Side chain swaps in a nanobody designed against eIF2β

The target was eukaryotic translation initiation factor 2 subunit beta from flowering plants (Mesangiospermae), possibly just one domain of it.

Target sequence: MTTPQVFRQGTKVVVFANFMEVCLEMHRQPEHVMTFLLAELRTIGSLDKQQRLVVKGRFATINFKVIFQRYMSEYFTCNVCNGTDTILSMEETQLRCEQCGSERFVAAI

Starting nanobody, numbered sequentially rather than by an antibody scheme: QVQLQESGGGLVQAGGSLRLSCAASGNTSSIRATGWYRQAPGKEREFVAAIWNGGSTYYADSVKGRFTISRDNAKNTVYLQMNSLKPEDTAVYYCASSYRGYWGQGTQVTVSS

Modelled complex:
């Protein structure tokens, strides 16, 4: 997985510069990933004009990596076969694995 | 495995239009999202647009209103319609898919003033 590239912009925010690339690699909706990340960091944020995620506060790359590992475990990786060809249904809050056919409910964000 | 093939690049006058295509072949059933990136000489690659299988689209502000990303599922092809082109749009354009982070070979777009 591509490593989050995070840099500070001034003293009050950090920019997750490759946010879109990370979302594309996981084939997950940016809104879902962003909502999870902001809740875990206990802060607010938004996408800027270049679709980079701007987050209020001071955080390092390791903070983002840990949170993405949690995200992948809950919403991306199949817990039966460890496959990554999975479909997340936001409406039904279900993760379905296309590799082994298993389904599970996941936490609503 | 998946192969991505970009096409549709070329030389165009400012204000003109081009349509880029990203055709996917191989195990395309695993593709859930496709994006376009571009890289000008001496610059880092930057996000242009992306589309998810559910139809959600995202654009960099520099191209919003001028570029449109779309998908033809029957052809396993994603398009980038580029209108009102500007010299600053000059770059090599790459498509990328969610499948294993696969990237195409790139197609050159050159916009002259």
């Amino acid at each position: 997985m591509t490593t989050p590239q995070v840099f500070r912009q001034g003293t009050k925010v950090v920019v997750f510069a490759n946010f879109m690339e990370v979302c594309l690699e996981m084939h997950r909706q940016p809104e879902h990933v962003m909502t999870f990340l902001l809740a875990e960091l206990r802060t607010i944020g938004s996408l800027d004009k270049q679709q980079r995620l701007v987050v209020k506060g001071r955080f390092a790359t390791i903070n983002f990596k840990v949170i993405f590992q949690r995200y992948m475990s809950e919403y991306f990786t199949c817990n039966v076969c460890n496959g990554t060809d999975t479909i997340l249904s936001m409406e039904e809050t279900q993760l379905r694995c296309e590799q082994c056919g298993s389904e599970r409910f996941v936490a609503a964000i | 495995q998946v192969q991505l093939q970009e096409s549709g690049g070329g030389l165009v006058q400012a204000g003109g239009s081009l349509r880029l295509s990203c055709a996917a072949s191989g195990n395309t059933s695993s593709i859930r999202a496709t994006g376009w990136y571009r890289q000008a000489p001496g610059k880092e690659r930057e996000f242009v647009a992306a589309i998810w299988n559910g139809g959600s689209t995202y654009y960099a502000d520099s191209v919003k209103g001028r570029f449109t990303i779309s998908r033809d599922n029957a052809k396993n092809t994603v398009y980038l319609q580029m209108n009102s082109l500007k010299p600053e749009d000059t770059a090599v354009y790459y498509c990328a898919s969610s499948y294993r982070g696969y990237w195409g070979q790139g197609t050159q777009v050159t916009v002259s003033s």

All the structures and binding effects here were computed, and none was measured.

The first mutant combined G35→V in CDR1 with Y58→M in CDR2, and in silico the pair sharply lowered affinity. Binder G35 had only grazed target L24, while Y58 had rested against target M20, P30 and E31 and hydrogen bonded to Q29 and E31. The mutant could not be placed reliably on the target. Methionine lacks the ring and the hydroxyl, and valine adds bulk where there had been no side chain, so either could have been responsible.

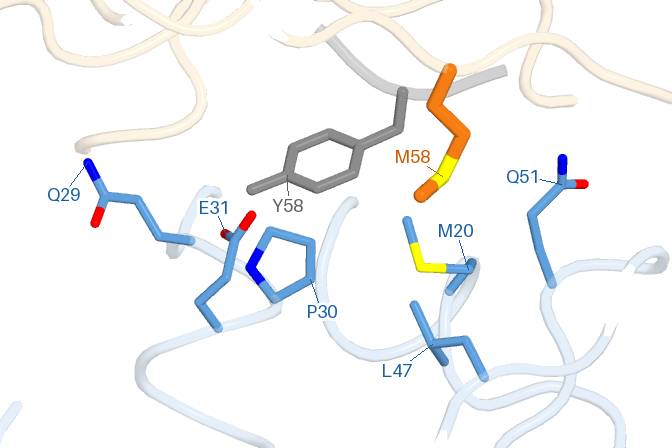
Y58→M near target M20, Q29, P30 and E31, with the old side chain in gray, the new one in orange and target residues in blue. Throughout, dashed lines are the polar contacts of just the one model drawn; the description keeps to bonds found in a majority of the models.

Introduced into the current lead, still the starting design, W52→L and Y58→R produced a large loss in predicted binding. The binder's W52, in CDR2, had covered target C23, L24, R28, Q29 and P30 and hydrogen bonded to the R28 backbone. No dependable binding mode emerged. Removing two aromatic rings at once probably left too little flat surface against this patch.

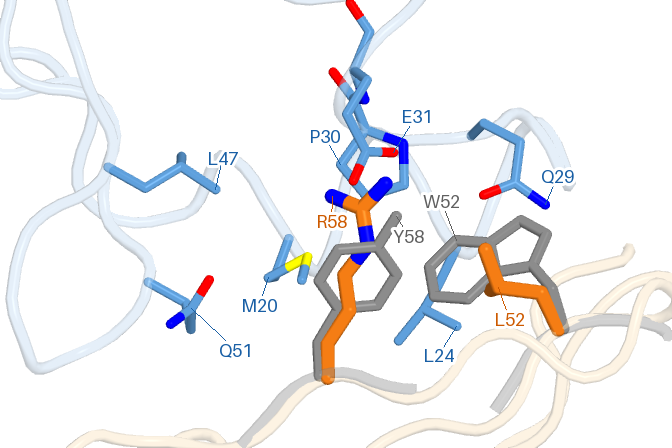
W52→L and Y58→R, laid onto the earlier design's pose, with target M20, L24, Q29, P30 and E31.

The computed verdict on R32→K, in CDR1, was essentially unchanged binding. Arginine had formed a salt bridge with target D85 and leaned on H27 and I87. Lysine kept the bridge and the H27 contact but lost I87, suggesting that the positive charge mattered more than the exact shape. The arginine stayed.

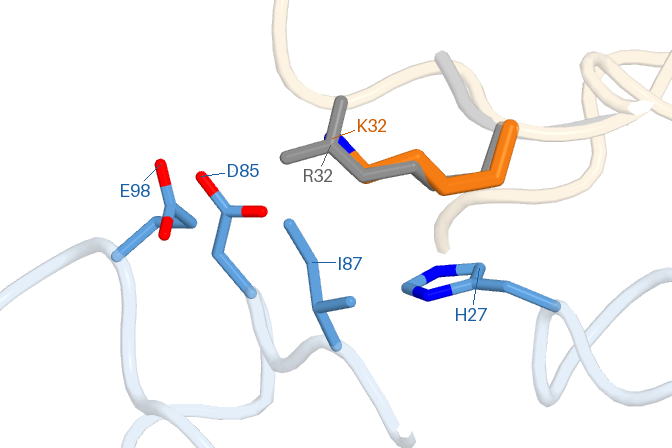
R32→K beside target H27, D85 and I87.

Together, T28→I and Y58→H made predicted binding stronger, and this mutant became the current lead. Binder position 28, in CDR1, had no lasting contact with the target before or after. Histidine at 58 kept a ring against target M20 and P30 and a hydrogen bond to E31, but gave up the bond to Q29. Elsewhere, binder A33 gained contact with target H27, and W52 lost C23. The smaller ring may have let the nanobody settle differently, but the credit could not be divided between the swaps.

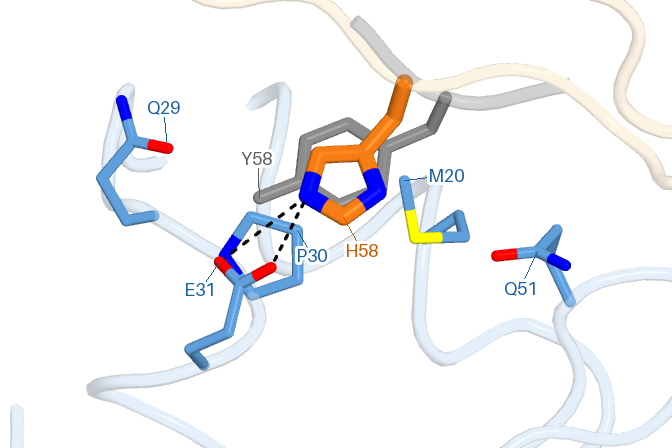
Y58→H among target M20, Q29, P30, E31 and Q51.

In the model, S29→T in CDR1 left affinity about where it was. The binder's serine had just brushed target D85, and threonine made no persistent contact. There was apparently little to gain or lose, and the swap was not kept.

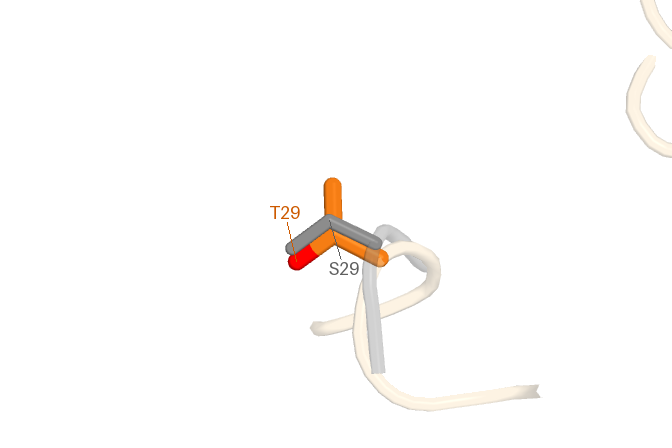
S29→T, with no target residue close enough to be drawn.

Put into the current lead, H58→Y and R100→N produced no net change in predicted binding. Tyrosine recovered its hydrogen bond to target Q29 and its packing with E31, and binder W52 regained target C23. Position 100, in CDR3, only skimmed target E25 with either residue. Extra contacts did not bring a better result, and both rings seemed acceptable at 58. The lead kept H58 and R100.

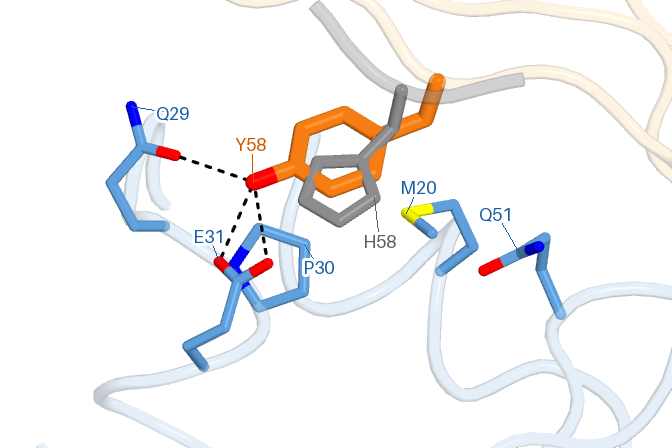
H58→Y with target M20, Q29, P30, E31 and Q51.

For S98→G in CDR3, the predicted verdict was improved binding, and it was carried forward. The binder's serine had sat against target H27, whereas glycine made only a glancing contact with E25. Next door, however, binder Y99 picked up target F76 and T84. Glycine can adopt backbone angles that other residues resist, so it plausibly let the loop bring that tyrosine onto the target.

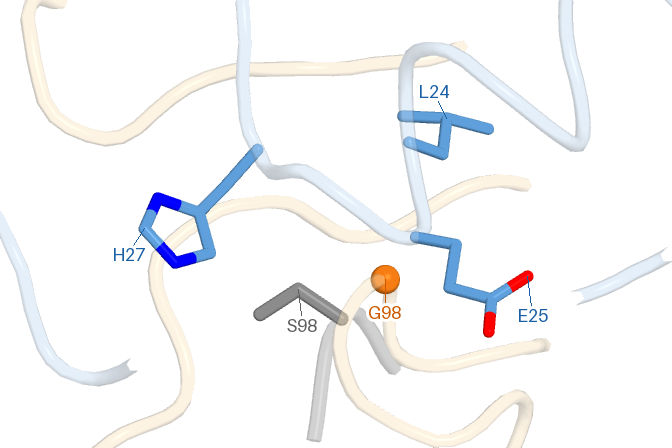
S98→G near target L24, E25 and H27.

A50→L with S56→A, both in CDR2, made modelled binding much weaker. Binder A50 had been tucked against target L24, and S56 had hydrogen bonded to target Q29. The mutant gave no trustworthy complex. Leucine may have been too large for the space beside L24, although alanine also removed the hydroxyl at 56, and the two effects were not separated.

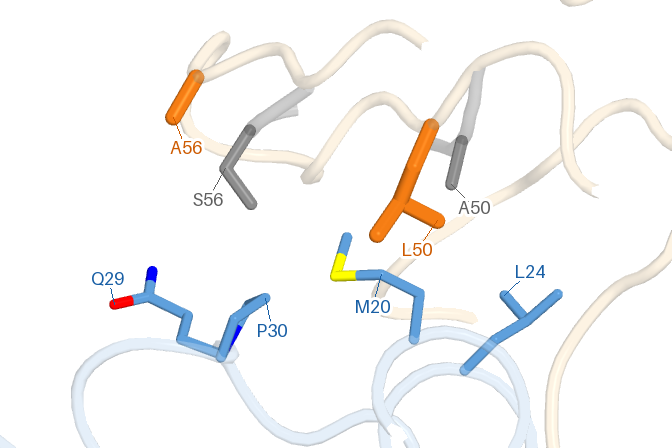
A50→L and S56→A with target M20, L24, Q29 and P30.

In silico, H58→K with G98→S cut affinity steeply, leaving the binding mode uncertain. In the current lead, H58 had lain against target M20 and P30 and hydrogen bonded to E31 and Q51, while G98 was just within reach of target E25. Returning to serine undid a known gain, but earlier designs had docked well with it, which made lysine the likelier cause of the collapse. A positive charge near E31 seemed a poor substitute for a ring.

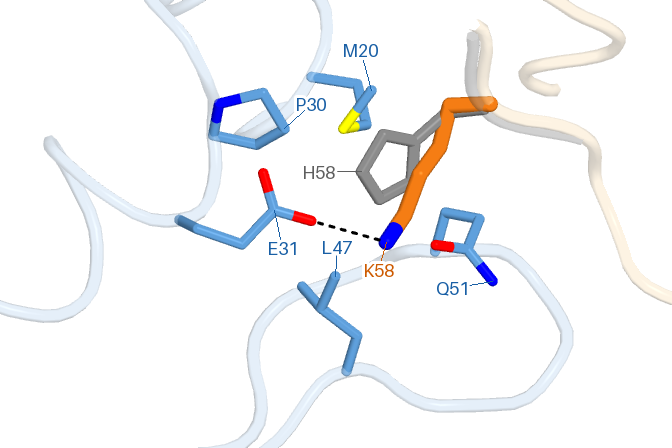
H58→K near target M20, P30, E31 and Q51.

Added to the current lead, S30→H in CDR1 and A50→F produced a heavy loss in computed binding. Binder S30 had made only slight contact with target D85, and A50 had met target L24. Again no convincing complex formed. This was the second bulky residue at 50 to accompany such a loss, which pointed to crowding, though neither was tested alone.

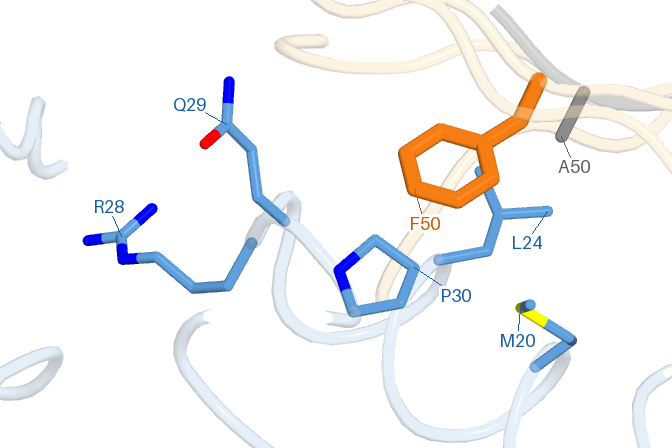
A50→F with target M20, L24, R28, Q29 and P30.

The modelled verdict on G98→N plus R100→A was reduced binding. Asparagine pressed against target E25 and H27, more contact than glycine had made, and alanine lightly touched T2 as well as E25. Meanwhile, binder A50 and W52 both lost target L24, and H58 lost target P30. Filling the space at 98 may have nudged CDR2 off its hydrophobic patch, though the loss of arginine could also have contributed.

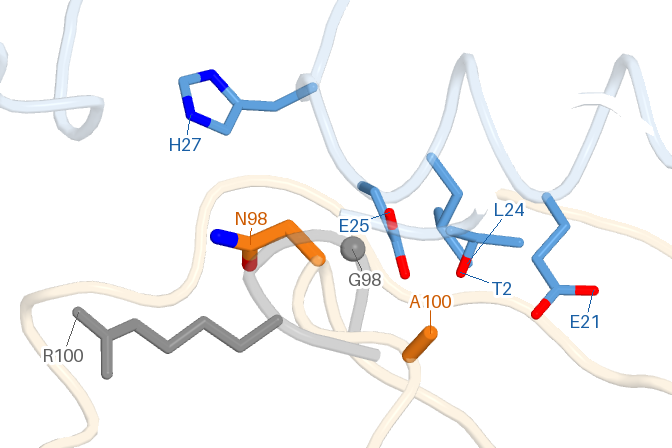
G98→N and R100→A near target T2, E21, L24, E25 and H27.

Y99→R and G101→N, both in CDR3, made predicted binding far weaker. The binder's tyrosine had lain against target F76 and T84, but arginine left that surface and only grazed E25 and H27. Position 101 went from a faint contact with target E25 to a hydrogen bond with E21. One likely reading was that a new polar bond could not make up for the lost aromatic packing.

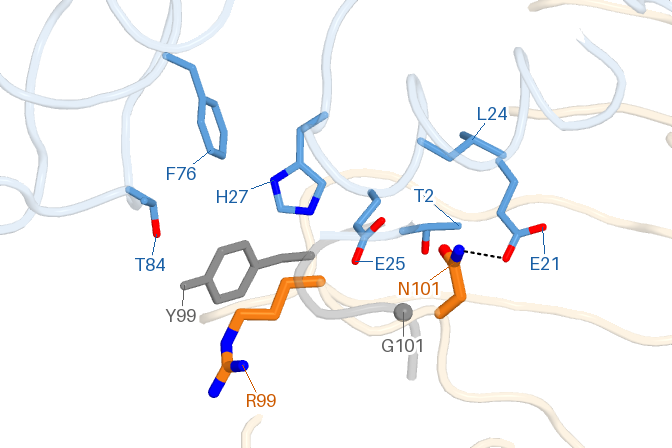
Y99→R and G101→N with target E21, E25, H27, F76 and T84.

In the calculations, W52→F with S56→K raised affinity, and the pair became part of the current lead. Phenylalanine kept tryptophan's contacts with target M20, L24, R28, Q29 and P30, traded H27 for C23, and could not make the hydrogen bond to the R28 backbone. Lysine lost serine's bond to target Q29, but the backbone of binder N53 formed one instead. Binder H58 also lost its bond to target Q51. The bonds from 52 and 56 were evidently dispensable here, and the smaller ring may have fitted more snugly, but neither swap was isolated.

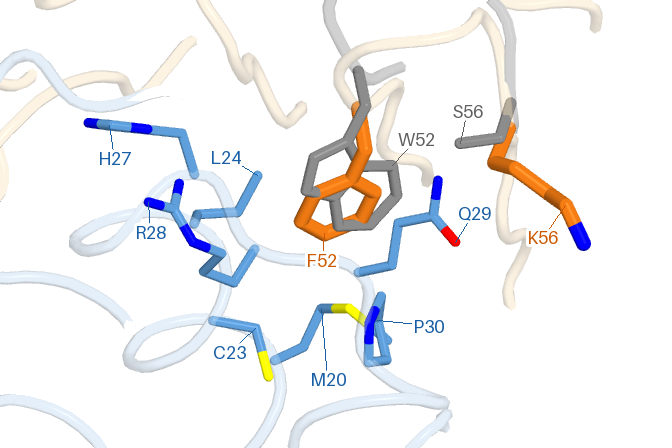
W52→F and S56→K with target M20, C23, L24, H27, R28, Q29 and P30.

Introduced into this new lead, N53→K and G54→N in CDR2 produced a loss in predicted binding. Binder position 53 gave up its backbone hydrogen bond to target Q29 and only brushed I87. Position 54, previously without a stable contact, now bonded to Q29. The replacement bond apparently did not compensate, and losing a flexible glycine may have added strain.

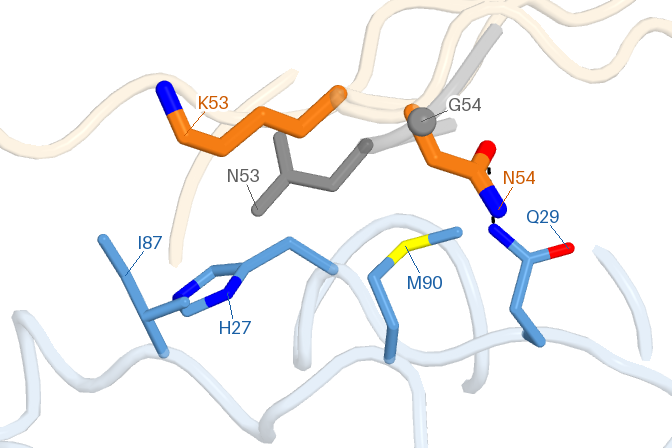
N53→K and G54→N near target H27, Q29 and I87.

The computed verdict on R32→K, retried in the current lead, was again about the same binding. This time lysine preserved the target contacts with both H27 and I87 along with the D85 salt bridge, and binder Y99 gained target M72. Either basic residue seemed to serve, and arginine was retained.

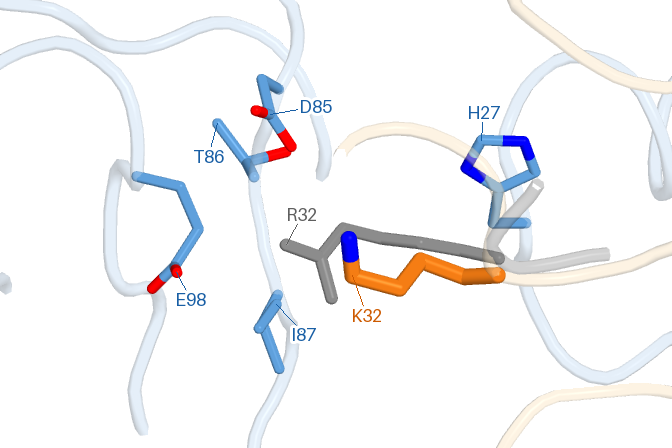
R32→K with target H27, D85, T86 and I87.

F52→L with Y99→I made modelled binding much weaker, and no reliable placement was found. Binder F52 had spanned target M20, C23, L24, R28, Q29 and P30, and Y99 had by now settled against target M1 and F76. Both replacements were hydrophobic, so greasiness alone seemed insufficient. Branched side chains probably could not cover the same area as the rings, though the blame could not be assigned to one site.

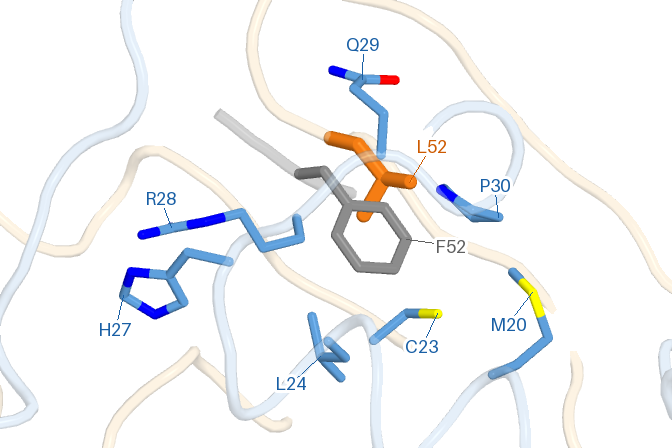
F52→L among target M20, C23, L24, R28, Q29 and P30.

In silico, N53→K on its own lowered affinity. Lysine settled against target I87, but the binder's backbone hydrogen bond to target Q29 disappeared again. Since lysine has the same backbone groups as asparagine, the effect was presumably indirect, through a shift in the loop. It also showed that this swap could cause a loss without G54→N.

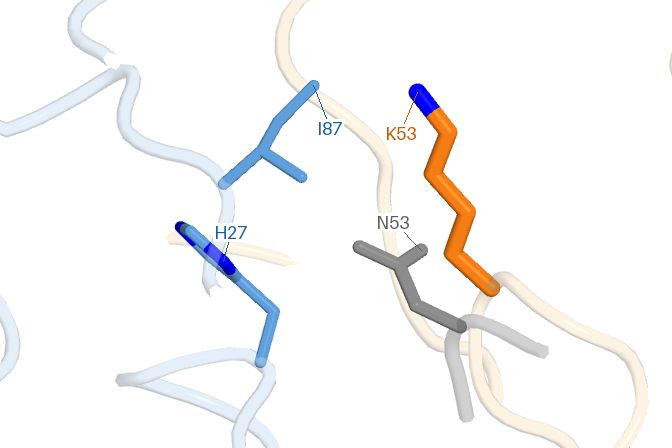
N53→K beside target H27 and I87.

The best design overall therefore carried T28→I, W52→F, S56→K, Y58→H and S98→G. It had a confidently modelled interface and was predicted to bind far better than the starting nanobody.

Final sequence: QVQLQESGGGLVQAGGSLRLSCAASGNISSIRATGWYRQAPGKEREFVAAIFNGGKTHYADSVKGRFTISRDNAKNTVYLQMNSLKPEDTAVYYCASGYRGYWGQGTQVTVSS

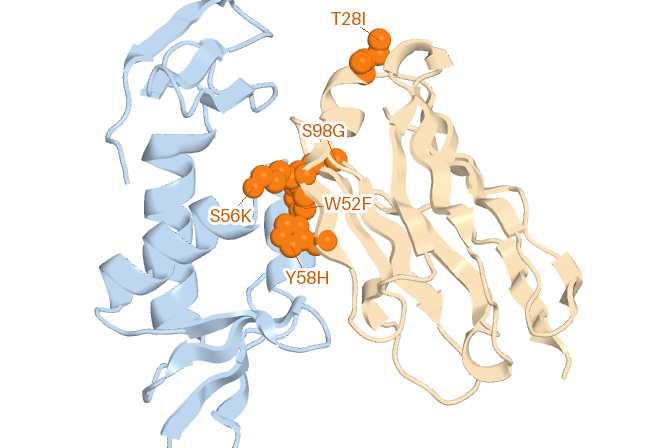
The whole final complex, with the target in pale blue, the binder in pale orange and the side chains that differ from the start as orange spheres.

For this target, the predictions favored aromatic rings on the patch around M20, L24 and P30. That meant phenylalanine or tryptophan at binder 52, with phenylalanine in the best design, and histidine or tyrosine at 58, where either could also hydrogen bond to target E31. They favored a small alanine at 50, asparagine at 53 to preserve the backbone bond to target Q29, and arginine or lysine at 32 opposite target D85. In CDR3 they favored glycine at 98, the only gain traced to a single swap, followed by tyrosine at 99 against target F76. The binder's framework also contributed, with Y37 at target E21 and L24, F47 at M20 and Q51, D61 at K49 and W103 at E21, but those positions were never varied.

The predictions argued against lysine at binder 53 and, on the less direct evidence of paired swaps, against bulk at 50 or 98 and nonaromatic residues at 52, 58 or 99. New contacts at the edges tended not to pay when they came at the expense of these central ones.